# Shaping a nanobody interface for Immunity protein 51

The site considered here on Immunity protein 51, from Actinomycetes, posed a problem of mixed chemistry. Its helices and loops placed nonpolar side chains among charged ones, so a binder had to cover greasy surface without stranding polar groups away from water. All structures and outcomes described here came from computation, and none was measured in the laboratory.

Target sequence: MTLTLNDFDGEHSLTLAAGDLAADAAVVAAGHESNGYFWEGLVQFARPDLAEHLDFDSEGGMFCALGSLSDLTQLKAALEPVISHSSTVREIVARAETAGFEFDD

Starting nanobody: DVQLVESGGGLVQAGGSLRLSCAASGFTLSDYDMYWGRQAPGKGREWVSGIHIDVPAAAYAKSVKGRFTISRDNAKNTLYLQMNNLKPEDTALYYCARLDEEDGPRAYWGQGTQVTVSS

Residues are numbered sequentially along each chain, not by an antibody scheme. Initially, the nanobody's second binding loop, CDR2, lay against target F45, P48 and D49, while CDR1 and CDR3 met the target helix carrying A94, R95, T98 and A99. In the binder's framework, W47 rested on target F45 and A99 to F101, and K62 formed a salt bridge with target D104. Each round mutated the working design, meaning the best nanobody so far, and was judged against it.

## CDR2 and its partners in CDR3

Round 1 combined H to L at position 52, L to M at position 99 and P to H at position 105, and was predicted to weaken binding. Binder H52 had hydrogen-bonded to the backbone of target F45, which leucine's side chain cannot do. The variant could not be placed reliably, however, and no single mutation could be blamed.

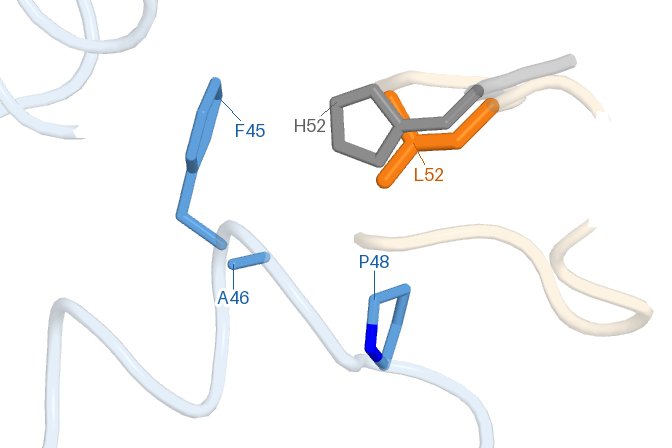
H to L at position 52 beside target F45, A46 and P48, with the old side chain gray, the new one orange and target residues blue. Here and below, any dashes link polar atoms that lie close in one sampled model; the discussion ignores those that don't recur across predictions.

In round 2, P to L at position 56 had a negative predicted effect. The proline had rested against target D49, and its rigid ring may have shaped the loop. Leucine's placement was uncertain.

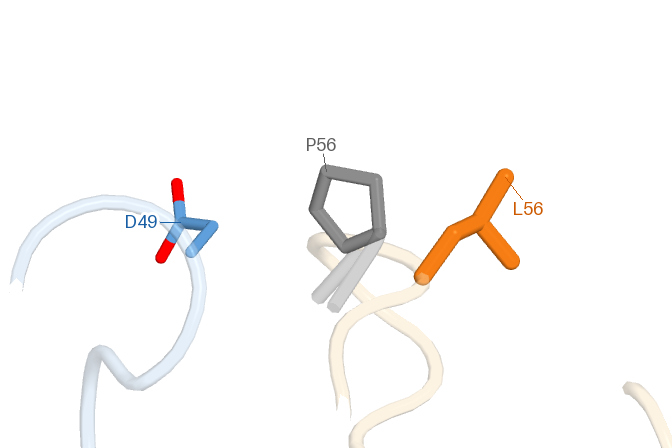
P to L at position 56, near target D49.

Round 3 introduced H to Q at position 52, A to K at position 57 and R to H at position 106, and was predicted to diminish binding sharply. Binder A57 had sat against target P48 and D49, while binder R106 only grazed target T98. Without a dependable model of the new complex, the cause remained open.

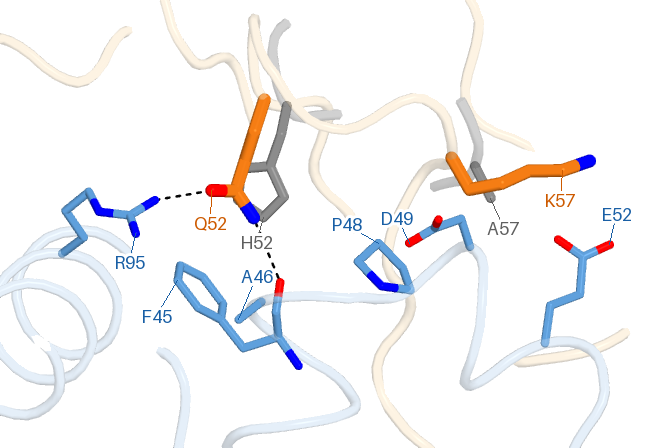
A to K at position 57 and H to Q at position 52, with target F45, P48, D49 and E52.

## CDR1 and the surface around target A99

Round 4 paired M to T at position 34 with Y to L at position 35, was predicted to strengthen binding, and became the working design. Leucine gave up tyrosine's hydrogen bond to the target T98 backbone but still touched target A99, which binder L99 now reached too. Position 34 had no lasting contact before or after, so any contribution from it was probably indirect.

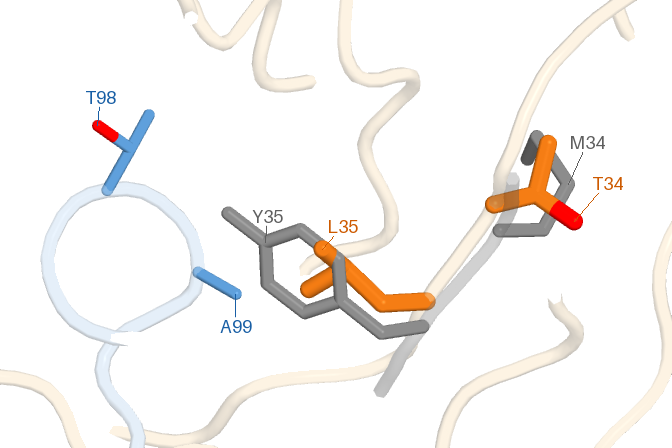
Y to L at position 35 and M to T at position 34, with target T98 and A99.

Round 5 made L to Y at position 35, H to Q at position 52 and L to F at position 99. The variant was predicted to bind more tightly and was carried forward. Binder Q52 hydrogen-bonded to the backbone of target F45 and A46, binder F99 lay on target R95 and T98, and the restored tyrosine touched target A99. New backbone hydrogen bonds joined binder W47 to target A99 and binder P105 to target T98, although P105 lost some packing and binder K62 lost a salt bridge with target E40. This round alone could not apportion the credit.

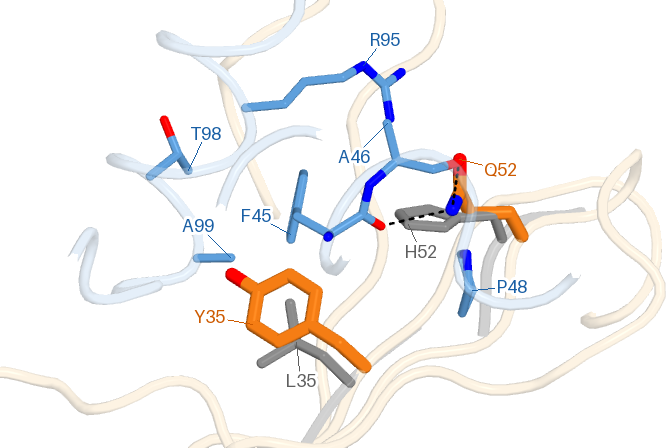
H to Q at position 52 and L to Y at position 35, with target F45, A46, T98 and A99.

## CDR3 along the helix of target R95

Round 6, with G to L at position 104, P to L at position 105 and R to Y at position 106, was predicted to weaken binding greatly. Binder P105 had touched target A94 and bonded to target T98, but no trustworthy arrangement emerged afterwards. Replacing both glycine and proline may have disturbed the loop's turn.

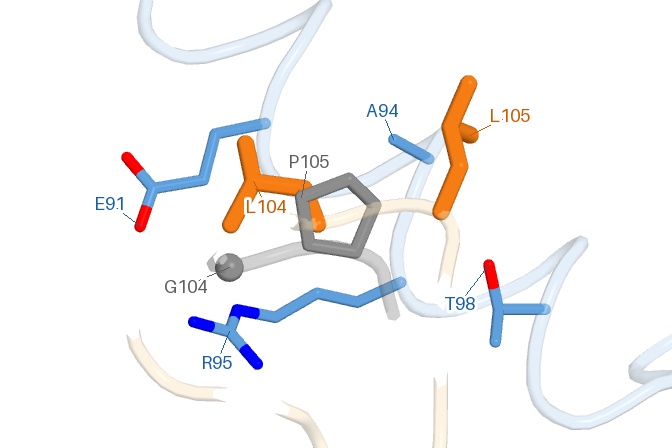
P to L at position 105 and G to L at position 104, with target E91, A94, R95 and T98.

Round 7 brought A to G at positions 57 and 58 and P to D at position 105, with a strongly negative predicted effect. Position 57 lost its hold on target P48 and D49, while binder D105 kept the backbone bond to target T98 but left target A94. Less nonpolar contact and floppier loops were both plausible costs.

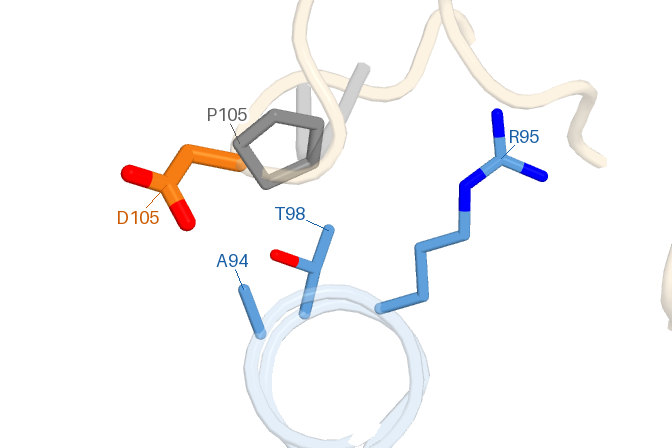
P to D at position 105, with target A94, R95 and T98.

After A to V at position 57, F to T at position 99 and R to K at position 106, the round 8 variant was predicted to bind far more weakly. Its contacts could not be established, though threonine seemed too small to cover target R95 and T98 as phenylalanine had.

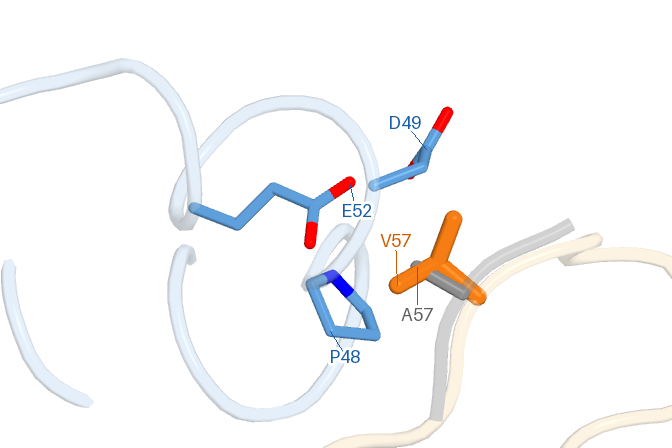
A to V at position 57, with target P48, D49 and E52.

Round 9 tested F to L at position 99 alone and was predicted to diminish binding substantially. Leucine still touched target R95 and T98, but the backbone bond between binder W47 and target A99 vanished. Regained contacts, including binder K62's salt bridge with target E40, did not compensate. The flat aromatic ring probably fitted this helix better, suggesting that it had contributed in round 5.

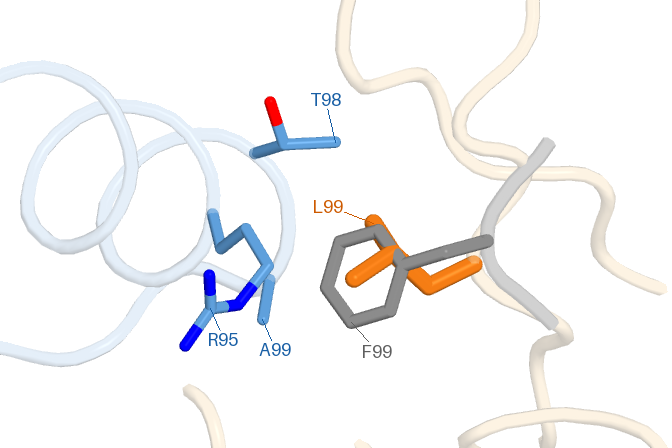
F to L at position 99, with target R95, T98 and A99.

## The acidic edges at target D49 and E91

V to T at position 55, in round 10, was predicted to weaken binding. Valine had nestled against target P48 and D49, whereas threonine merely brushed D49. Binder P56 also lost its contact, and binder Q52 its bond to target F45. Since valine and threonine are similar in size, added polarity was the likely cause.

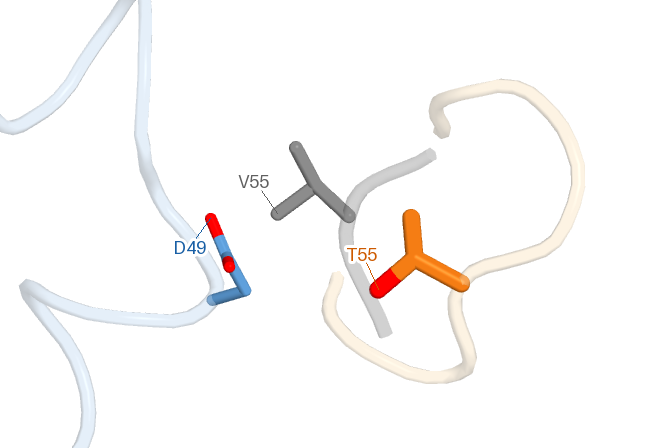
V to T at position 55 near target D49, with the old binder laid onto the new pose.

For A to I at position 57, in round 11, the predicted effect was negative. Isoleucine retained alanine's contacts with target P48 and D49 and extended to target E52, so the contacts alone did not explain the decline.

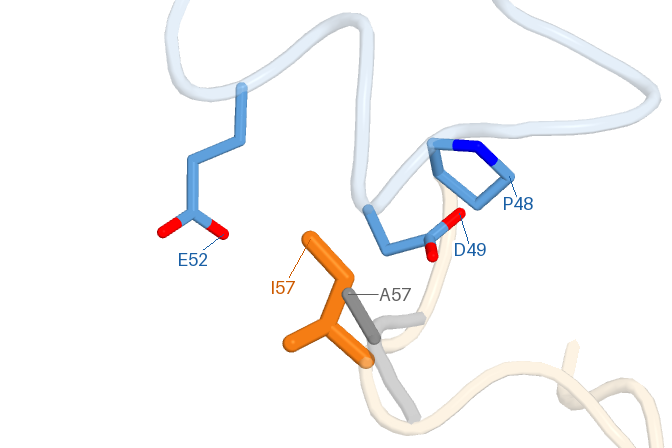
A to I at position 57, with target P48, D49 and E52.

Round 12 joined G to K at position 104 with P to A at position 105, left predicted binding about the same, and was not adopted. The lysine lay along target E91 and R95, perhaps offsetting its added contact by bringing positive charge near that arginine. Alanine preserved the backbone bond to target T98 but lost contact with target A94.

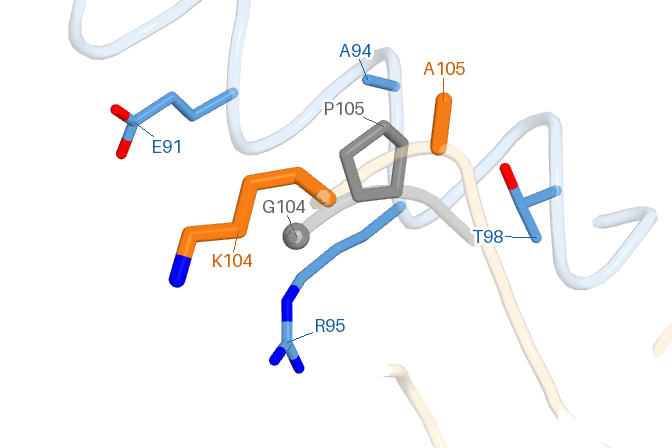
G to K at position 104 and P to A at position 105, with target E91, A94, R95 and T98.

## Position 52 beside target F45

In round 13, Q to W at position 52 was predicted to boost binding, and the mutation entered the working design. Tryptophan kept the hydrogen bond to the target F45 backbone, gave up the one to target A46, and pressed against target F45 and P48. Its indole apparently suited this spot by combining a hydrogen-bond donor with a broad nonpolar face.

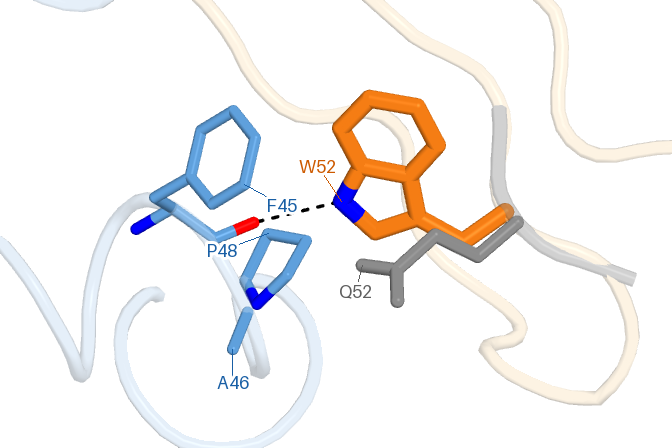
Q to W at position 52, with target F45, A46 and P48.

With W to I at position 52, the round 14 variant was predicted to bind much more weakly. No reliable binding geometry was found. Isoleucine lacks both the ring and the donor that had engaged target F45, suggesting that hydrophobicity alone was insufficient.

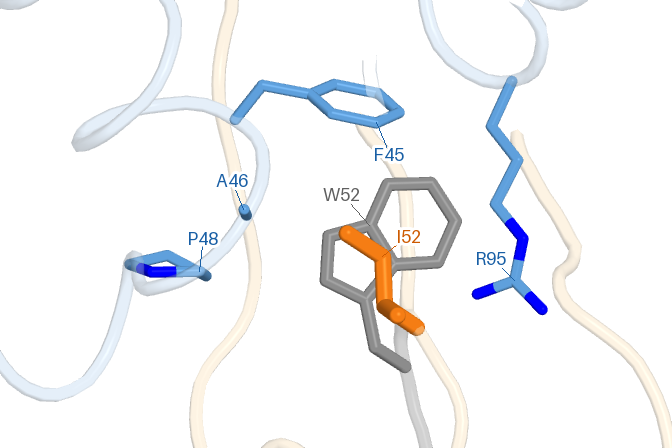
W to I at position 52, with target F45, A46, P48 and R95.

## Position 99 over target R95 and T98

Round 15 combined A to K at position 57 with F to W at position 99 and was predicted to weaken binding markedly. Lysine gained a salt bridge with target E52, and tryptophan still covered target R95 and T98. However, binder E101 and G104 lost their backbone hydrogen bonds to target R95, possibly because the larger ring displaced CDR3.

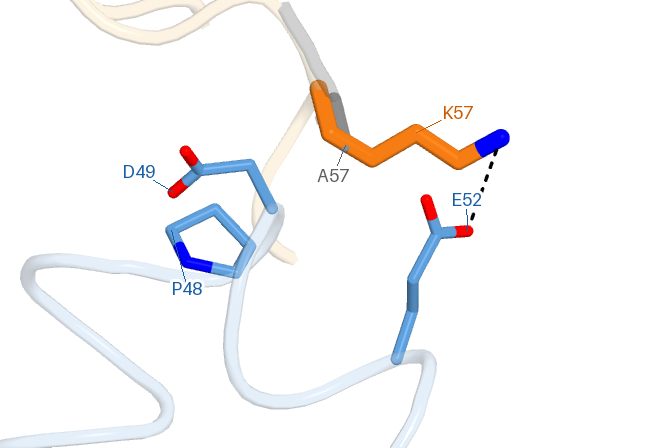
A to K at position 57, with target P48, D49 and E52.

The predicted effect of round 16, F to Q at position 99, was strongly negative. Glutamine touched target R95 and bonded to its backbone but no longer covered target T98. Backbone bonds from binder W47 to target A99 and binder E101 to target R95 also disappeared. A new polar contact seemed a poor substitute for the ring.

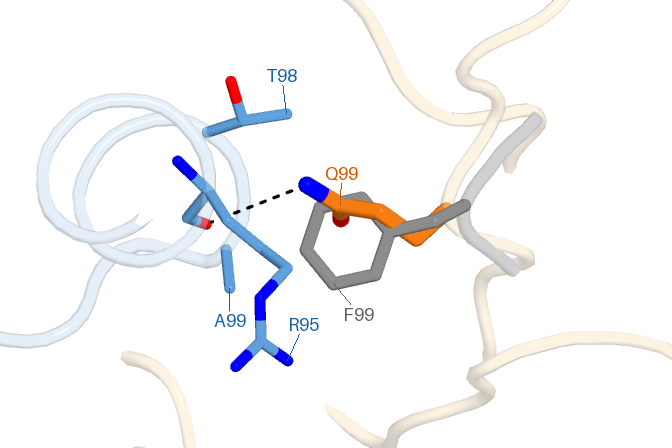
F to Q at position 99, with target R95, T98 and A99.

Round 17 made F to H at position 99, D to N at position 103 and P to Y at position 105, and was predicted to diminish binding severely. Asparagine removed a negative charge near target E91, tyrosine hydrogen-bonded to that glutamate, and histidine stayed on target R95 and T98. Yet binder E101 and G104 again lost their backbone bonds to target R95, which may have outweighed those gains.

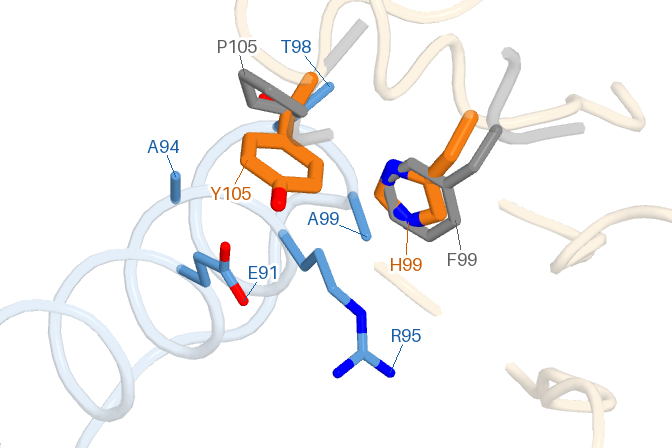
P to Y at position 105 and F to H at position 99, with target E91, A94, R95 and T98.

## The contacts at target A99 and P48

Y to W at position 35, in round 18, left predicted binding essentially unchanged, and tyrosine was retained. Either ring rested on target A99, and the larger one found no new partner.

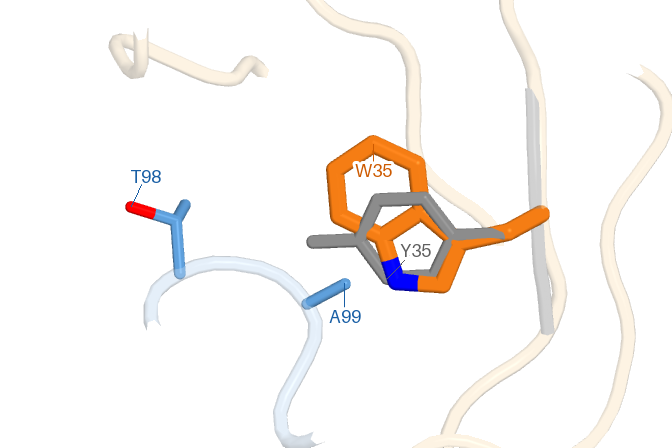
Y to W at position 35, with target T98 and A99.

In round 19, A to W at position 59 was predicted to weaken binding greatly. Alanine had fitted against target P48, whereas tryptophan met target A25, V28 and A29 in a different binding orientation. The original arrangement probably had no room for it.

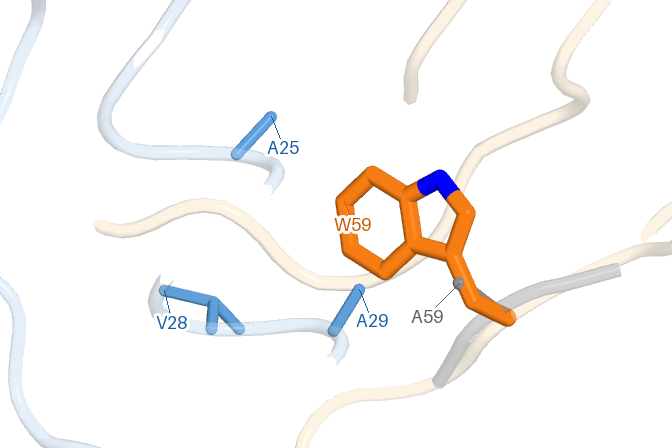
A to W at position 59 near target A25, V28 and A29, with the old binder laid onto the new pose.

## The interface as a whole

The best design came from round 13 and was predicted to bind far more tightly than the starting nanobody, although its modelled interface carried only moderate confidence. Its net mutations were M to T at position 34, H to W at position 52 and L to F at position 99.

Final nanobody: DVQLVESGGGLVQAGGSLRLSCAASGFTLSDYDTYWGRQAPGKGREWVSGIWIDVPAAAYAKSVKGRFTISRDNAKNTLYLQMNNLKPEDTALYYCARFDEEDGPRAYWGQGTQVTVSS

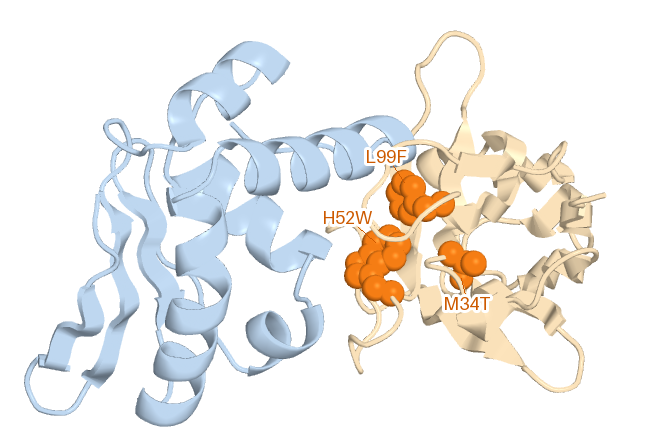
The final complex, with the target pale blue, the binder pale orange and side chains that differ from the start as orange spheres.

The predictions favored aromatic anchors on the binder: tryptophan at position 52, offering packing and a hydrogen bond at target F45, and phenylalanine at position 99, covering target R95 and T98. Around these, they favored nonpolar valine at position 55, proline at 56 and small alanines at 57 and 59, while position 35 accepted tyrosine or tryptophan. Binder W47 and K62 supplied framework contacts, though neither was varied, and binder D33 joined the CDR3 backbone in holding target R95.

The predictions disfavored aliphatic residues at binder position 52, leucine or glutamine at 99, polarity at 55 and bulk at 57 or 59. Extensive changes to CDR3 also tended to fare poorly, and an added salt bridge or hydrogen bond did not rescue variants that loosened that loop's modelled grip on target R95.